# Editing a minibinder against the plasmid stabilization system protein ParE

The target is ParE from Methylophilaceae: MTSIVYSSAALEDSERLVDFLLEQSSEWAVATFDIIDHGISLLALHPNIGHPISGTELKELVISRGRSGYIALYEFDPLTDQVLILAIRHQRELE

The starting binder: PALVYDDEGNLSRELPLDEDYILEIYASDSSNHVLFSVRRKGEEKAVLHGGILRNGKEVTEEDVAAAAKAKLAQ

Predicted structure:
Amino acid sequence: MTSIVYSSAALEDSERLVDFLLEQSSEWAVATFDIIDHGISLLALHPNIGHPISGTELKELVISRGRSGYIALYEFDPLTDQVLILAIRHQRELE
Amino acid sequence: PALVYDDEGNLSRELPLDEDYILEIYASDSSNHVLFSVRRKGEEKAVLHGGILRNGKEVTEEDVAAAAKAKLAQ
Repeated sequence: MTSIVYSSAALEDSERLVDFLLEQSSEWAVATFDIIDHGISLLALHPNIGHPISGTELKELVISRGRSGYIALYEFDPLTDQVLILAIRHQRELE
Repeated sequence: PALVYDDEGNLSRELPLDEDYILEIYASDSSNHVLFSVRRKGEEKAVLHGGILRNGKEVTEEDVAAAAKAKLAQ
């Protein structure tokens, strides 16, 4: 059973996102976190779906919301069966 | 009391935090975060926002109020 743990840095990222999104719209904030949380929850079943970052043990999970997206930076330790979320950030929109 | 979601799985709840502040709670039953805002009575703009990571545990109205009060106190 793969556990998902948030680092202190990831928790701080979440707080910044909460501040930003709630300033825009409470409905948009809830919907966005629903999508982010769902995306991260998939790592409990599929911890290797993220894109590997060359030269590291880290992976990036791209979580889309319409024309914008979020990235969860994480590592998976198969020995402890744990996913550690290290950061959650905006993905810049590409046109 | 427990957080109560509508038929669509959403919650938007407004309750007094104390004499001076209003707590607003926003959540989805499928999300791992419960969001909140605090505003002064009579004002529309929030003075702060926050979130609680459920992490497999039930989050109650009291839990959100406590987090909001802690954040107000800095």

All structures and outcomes here come from computation, not from experiment.

## Round 1: S30N+G51K

Predicted binding after S30N+G51K is far worse than that of the starting design, which remains the running best. Binder Ser30 hydrogen-bonds to target Asp34, which Asn30 only grazes. Lys51 reaches target Ser14 and Val18, but contacts with target Tyr6, Glu23 and Asp37 are lost elsewhere. A long, charged side chain in place of glycine may push the binder out of position.

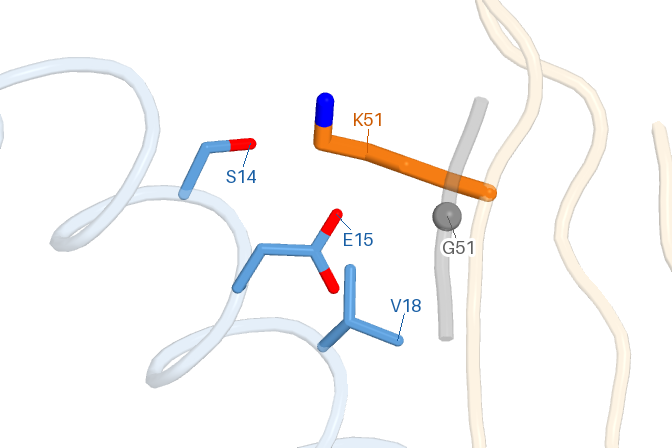
G51K beside target Ser14, Glu15 and Val18, with the old side chain gray, the new one orange and target residues blue. These views use one predicted model apiece and draw its polar contacts as dashes; some don't hold up in repeat predictions, and the text doesn't count them.

## Round 2: H33W+H49N

Swapped into the running best, H33W+H49N leaves modelled binding about the same and is not kept. In the binder's third strand, Trp33 gains target Tyr6 and Ser14 but gives up histidine's hydrogen bonds to target Asp37. Binder Asn49 bonds to target Asp19 instead of Glu23. Gains and losses may cancel.

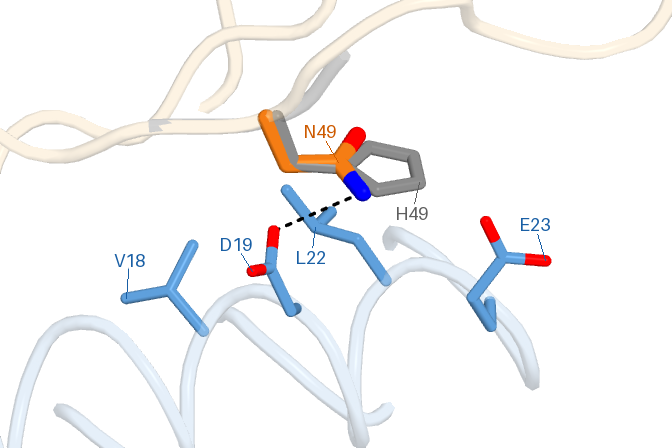
H49N with target Val18, Asp19, Leu22 and Glu23.

## Round 3: S30T

With S30T, predicted affinity holds, and serine stays. Both side chains offer a hydroxyl from this binder loop, and both hydrogen-bond to target Asp34. Threonine's extra methyl appears to add nothing.

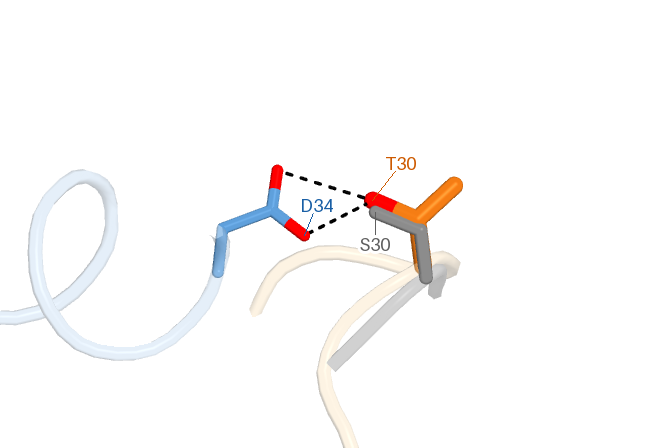
S30T beside target Asp34.

## Round 4: S30T+K45Y

For the S30T+K45Y variant, computed binding deteriorates, so the pair is dropped. Binder Thr30 keeps the bond to target Asp34. Tyr45 loses lysine's faint contact with target Glu23, and binder His49 stops hydrogen-bonding to that residue. Since S30T alone is neutral, K45Y is the likely cause.

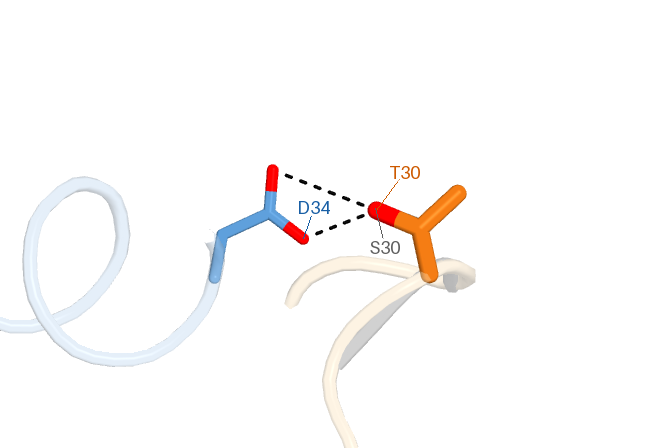
The S30T edit with target Asp34.

## Round 5: G51N+L53A

Given G51N+L53A, predicted binding drops steeply, and neither edit stays. Both lie in the binder's fourth strand. Asn51 sets a polar amide against hydrophobic target Val18, while Ala53 loses leucine's contact with target Tyr6. Either could be costly.

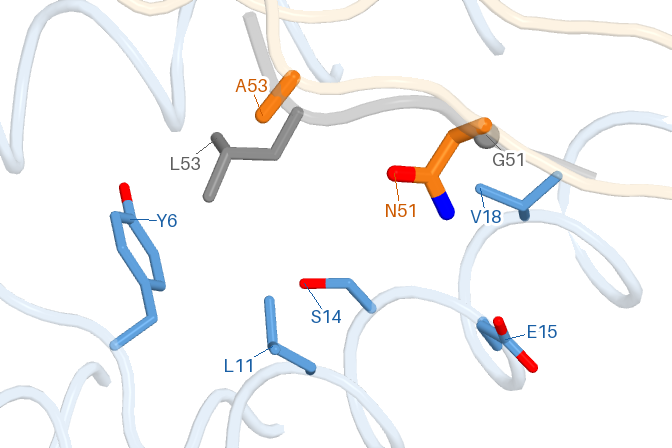
G51N+L53A with target Tyr6, Leu11, Ser14, Glu15 and Val18.

## Round 6: N32L+L35V

Modelled binding after N32L+L35V is far worse than that of the running best, which stands. The variant cannot be placed reliably on the target. Binder Asn32 normally lies against target Asp37, and Leu35 nestles among target Val18, Leu22, Ala29, Val30 and Phe33. Leucine may suit the acid poorly, and valine may underfill the hydrophobic patch.

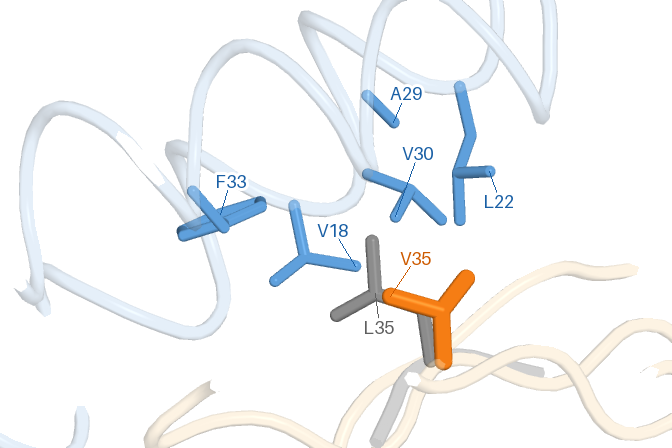
L35V with target Val18, Leu22, Ala29, Val30 and Phe33.

## Round 7: H49R+L53E

Introducing H49R+L53E severely impairs predicted binding, and the pair is discarded. The new contacts are uncertain. Arginine may fit poorly where binder His49 meets target Asp19, Leu22 and Glu23, and glutamate puts a charge where Leu53 offers target Tyr6 a nonpolar surface.

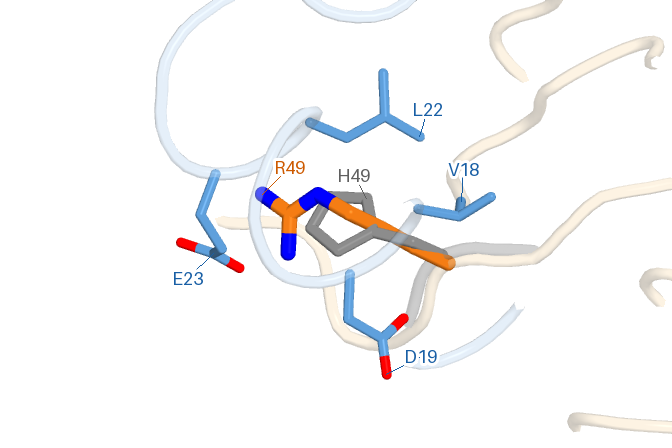
H49R, laid onto the earlier design's pose, with target Val18, Asp19, Leu22 and Glu23.

## Round 8: H49N

As a result of H49N, predicted affinity increases, and this variant becomes the running best. Binder Asn49 still rests against target Asp19 and Leu22 but lets go of Glu23. The smaller amide may fit this helix more comfortably, though the contacts alone do not explain the gain. In hindsight, H33W probably offsets this benefit in round 2.

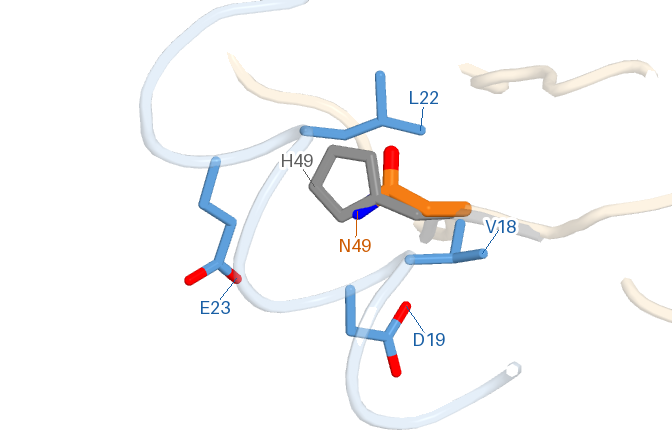
H49N beside target Val18, Asp19, Leu22 and Glu23.

## Round 9: N10E+K71N

For the N10E+K71N variant, computed binding deteriorates sharply, and both edits are dropped. No dependable arrangement emerges. K71N removes the binder helix's salt bridge to target Glu15, and N10E adds an acid near target Val30. Both make the binder more negative, which plausibly suits this acid-rich surface badly.

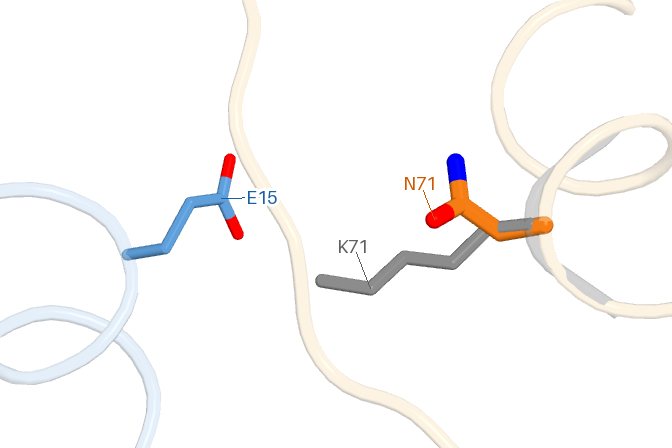
K71N, overlaid on the earlier design's pose, with target Glu15.

## Round 10: Y26F

Given Y26F, predicted binding stays level, and the running best is unchanged. From the binder's second strand, either ring lies against target Leu22 and Ser26, so the tyrosine hydroxyl seems dispensable.

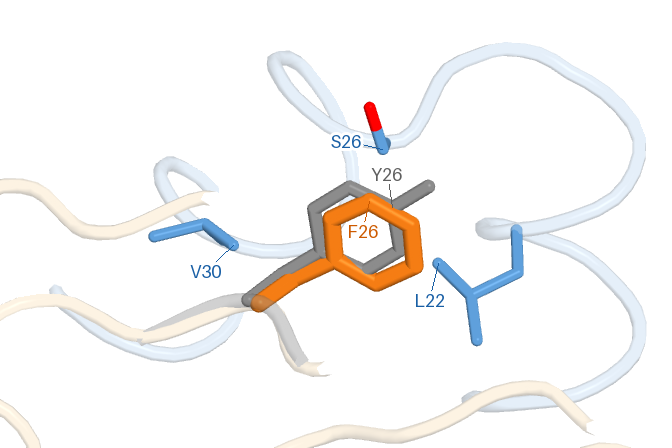
Y26F with target Leu22, Ser26 and Val30.

## Round 11: N32H+S37V

Binding after N32H+S37V is expected to be far worse than that of the running best, so neither edit is kept. Binder Asn32 contacts target Asp37, whereas binder Ser37 only brushes target Leu22. Both replacements add bulk, but the variant's placement is too uncertain to show what fails.

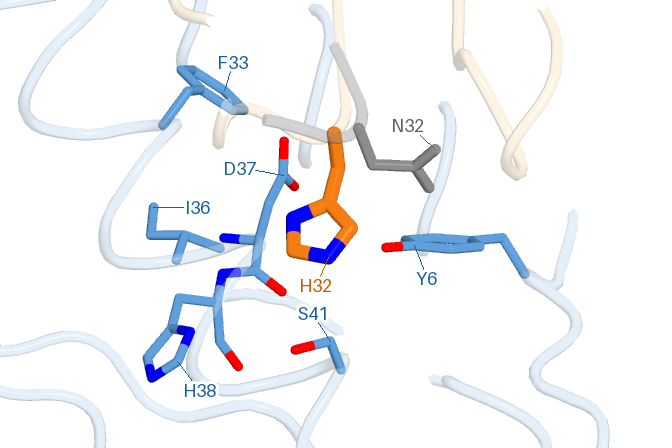
N32H, laid onto the earlier design's pose, with target Tyr6, Phe33, Ile36, Asp37, His38 and Ser41.

## Round 12: N10F+N32R

Swapped into the running best, N10F+N32R impairs modelled binding and is set aside. Binder Phe10 makes fuller contact with target Val30, and Arg32 preserves the backbone hydrogen bond to target Asp37, although no salt bridge appears. These contacts do not account for the decline.

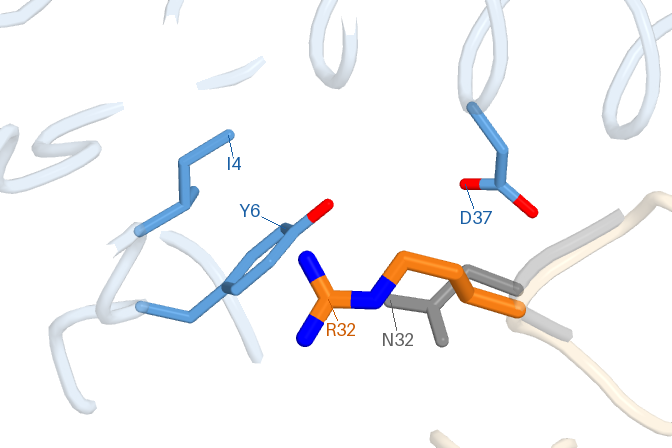
N32R with target Ile4, Tyr6 and Asp37.

## Round 13: N32Y+L53Y

As a result of N32Y+L53Y, predicted affinity decreases greatly, and the running best stands. Binder Tyr32 spreads over target Asp37, His38 and Ser41 but loses the backbone hydrogen bond. Its neighbours Ser30 and Ser31 lose their bonds to target Asp34 and Asp37, suggesting a displaced loop. Tyr53 also fails to hold leucine's contact with target Tyr6.

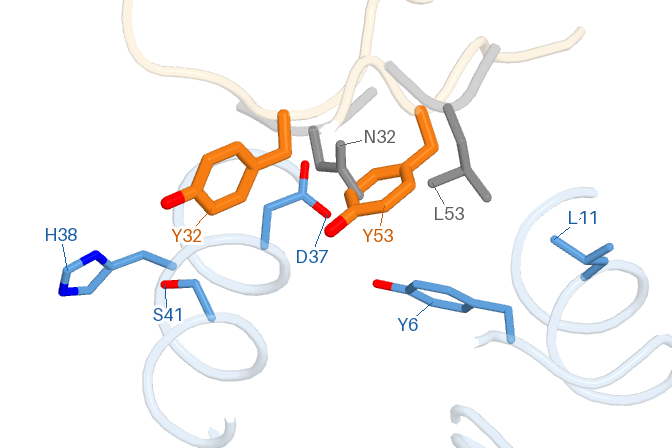
N32Y+L53Y with target Tyr6, Leu11, Asp37, His38 and Ser41.

## Round 14: S28F+L35W

For the S28F+L35W variant, computed binding deteriorates badly, and the pair is discarded. With no trustworthy model of the complex, crowding is only a guess. Phenylalanine replaces a small polar side chain against target Asp34, and tryptophan may be too large for the hydrophobic patch that binder Leu35 occupies.

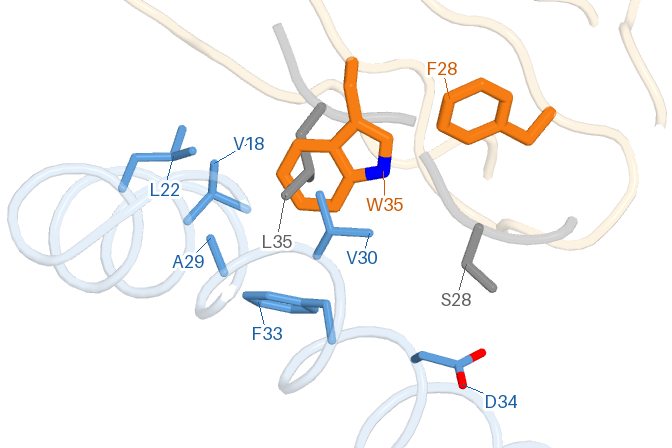
S28F+L35W with target Val18, Leu22, Ala29, Val30, Phe33 and Asp34.

## Round 15: Y26F+D29E

Given Y26F+D29E, predicted binding rises, and both edits join H49N in the running best. Binder Phe26 retains target Leu22 and Ser26, while loop residue 29 makes no lasting contact as either acid. Because Y26F alone is neutral, D29E seems to matter, by itself or together with Phe26. The contacts do not reveal how.

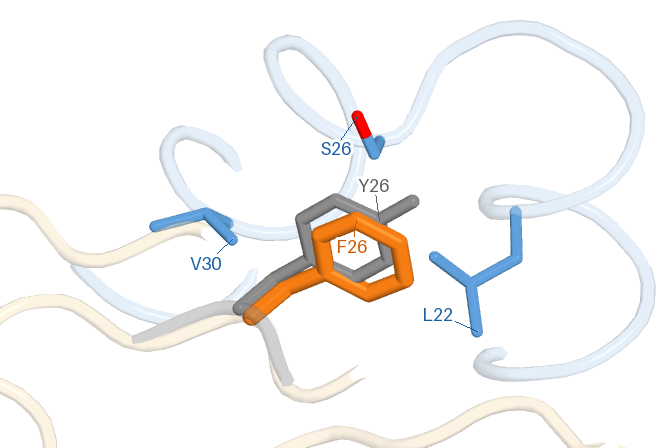
Y26F beside target Leu22, Ser26 and Val30.

## Round 16: A27Y+S31A

Modelled binding after A27Y+S31A is far worse than that of the running best, and neither edit stays. Binder Tyr27, for all its size, only skims target Val30. Ala31 loses serine's hydrogen bond to target Asp37. New bonds to target Asp34, from the Ala31 backbone and binder Ser28, apparently cannot compensate.

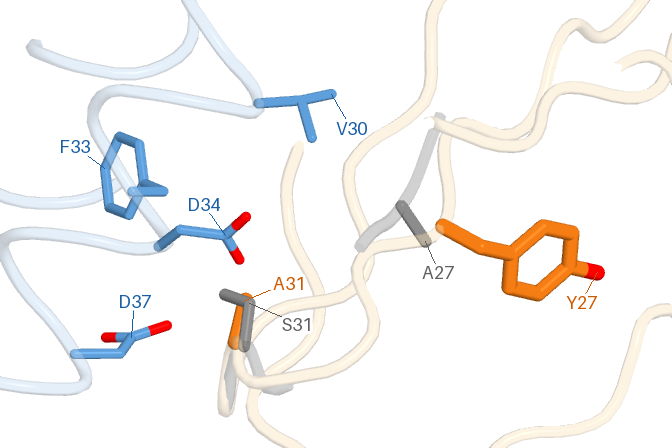
A27Y+S31A with target Val30, Phe33, Asp34 and Asp37.

## Round 17: N10M+G51F

Added to the running best, N10M+G51F boosts predicted binding, and both edits are carried forward. Binder Met10 settles against target Val30. Where glycine scarcely reaches the target, Phe51 covers target Leu11, Ser14, Glu15 and Val18. Binder His33 also gains contact with target Tyr6 and a hydrogen bond to Ser14. Burying more nonpolar surface probably helps, though the two edits cannot be separated. Lysine and asparagine at position 51 appear only in much poorer pairs, so filling the space may not be enough.

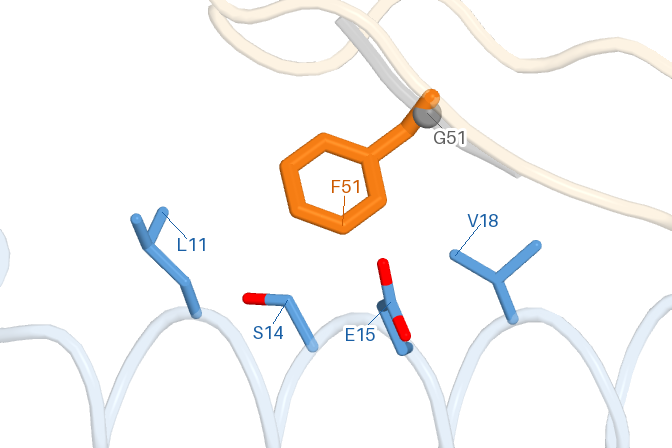
G51F with target Leu11, Ser14, Glu15 and Val18.

## Round 18: S37I+L53Y

As a result of S37I+L53Y, predicted affinity decreases steeply, and the pair is dropped. Binder Ile37 now presses on target Leu22, and Tyr53 keeps contact with target Tyr6. However, binder Phe26, Asn32 and Leu35 lose their packing against target Leu22, Asp37 and Phe33, respectively. The added bulk may unseat an already close fit.

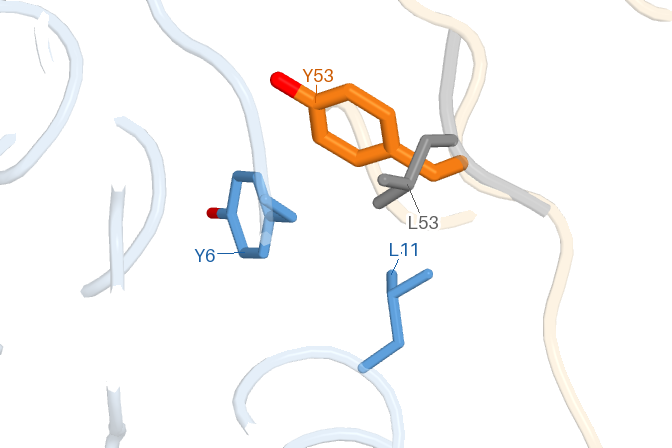
L53Y with target Tyr6 and Leu11.

## The final design

The best design overall carries N10M+Y26F+D29E+H49N+G51F and is predicted to bind far better than the starting binder.

Its sequence: PALVYDDEGMLSRELPLDEDYILEIFASESSNHVLFSVRRKGEEKAVLNGFILRNGKEVTEEDVAAAAKAKLAQ

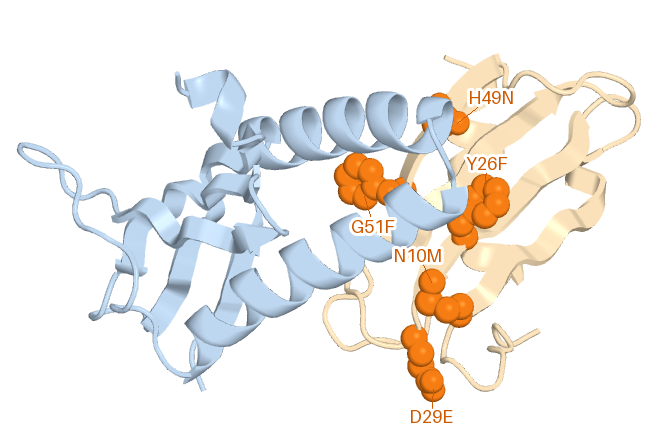
The final complex, with the target pale blue, the binder pale orange and side chains that differ from the start as orange spheres.

## What ParE wants from a binder

The predictions favor nonpolar side chains on the binder's strands, laid against the target's helices. Binder Leu35 sits on target Leu22, Ala29, Val30 and Phe33. Around it, the favored design has an aromatic ring at 26 for target Leu22, methionine at 10 for target Val30, phenylalanine at 51 for target Leu11 and Val18, and leucine at 53 for target Tyr6.

They also favor polar partners for the target's acids. Binder Ser28, a small hydroxyl side chain at 30, Ser31, Asn32 and His33 engage target Asp34 and Asp37. Compact Asn49 hydrogen-bonds to target Asp19, and Lys71 pairs with target Glu15. Glutamate at binder position 29 appears helpful without steadily touching the target.

The predictions argue against replacing binder Asn32 or Leu53, resizing Leu35, enlarging Ser37, putting a polar side chain at 51 or removing the charge at 71. These warnings all come from paired edits, so the blame on any one position remains an inference.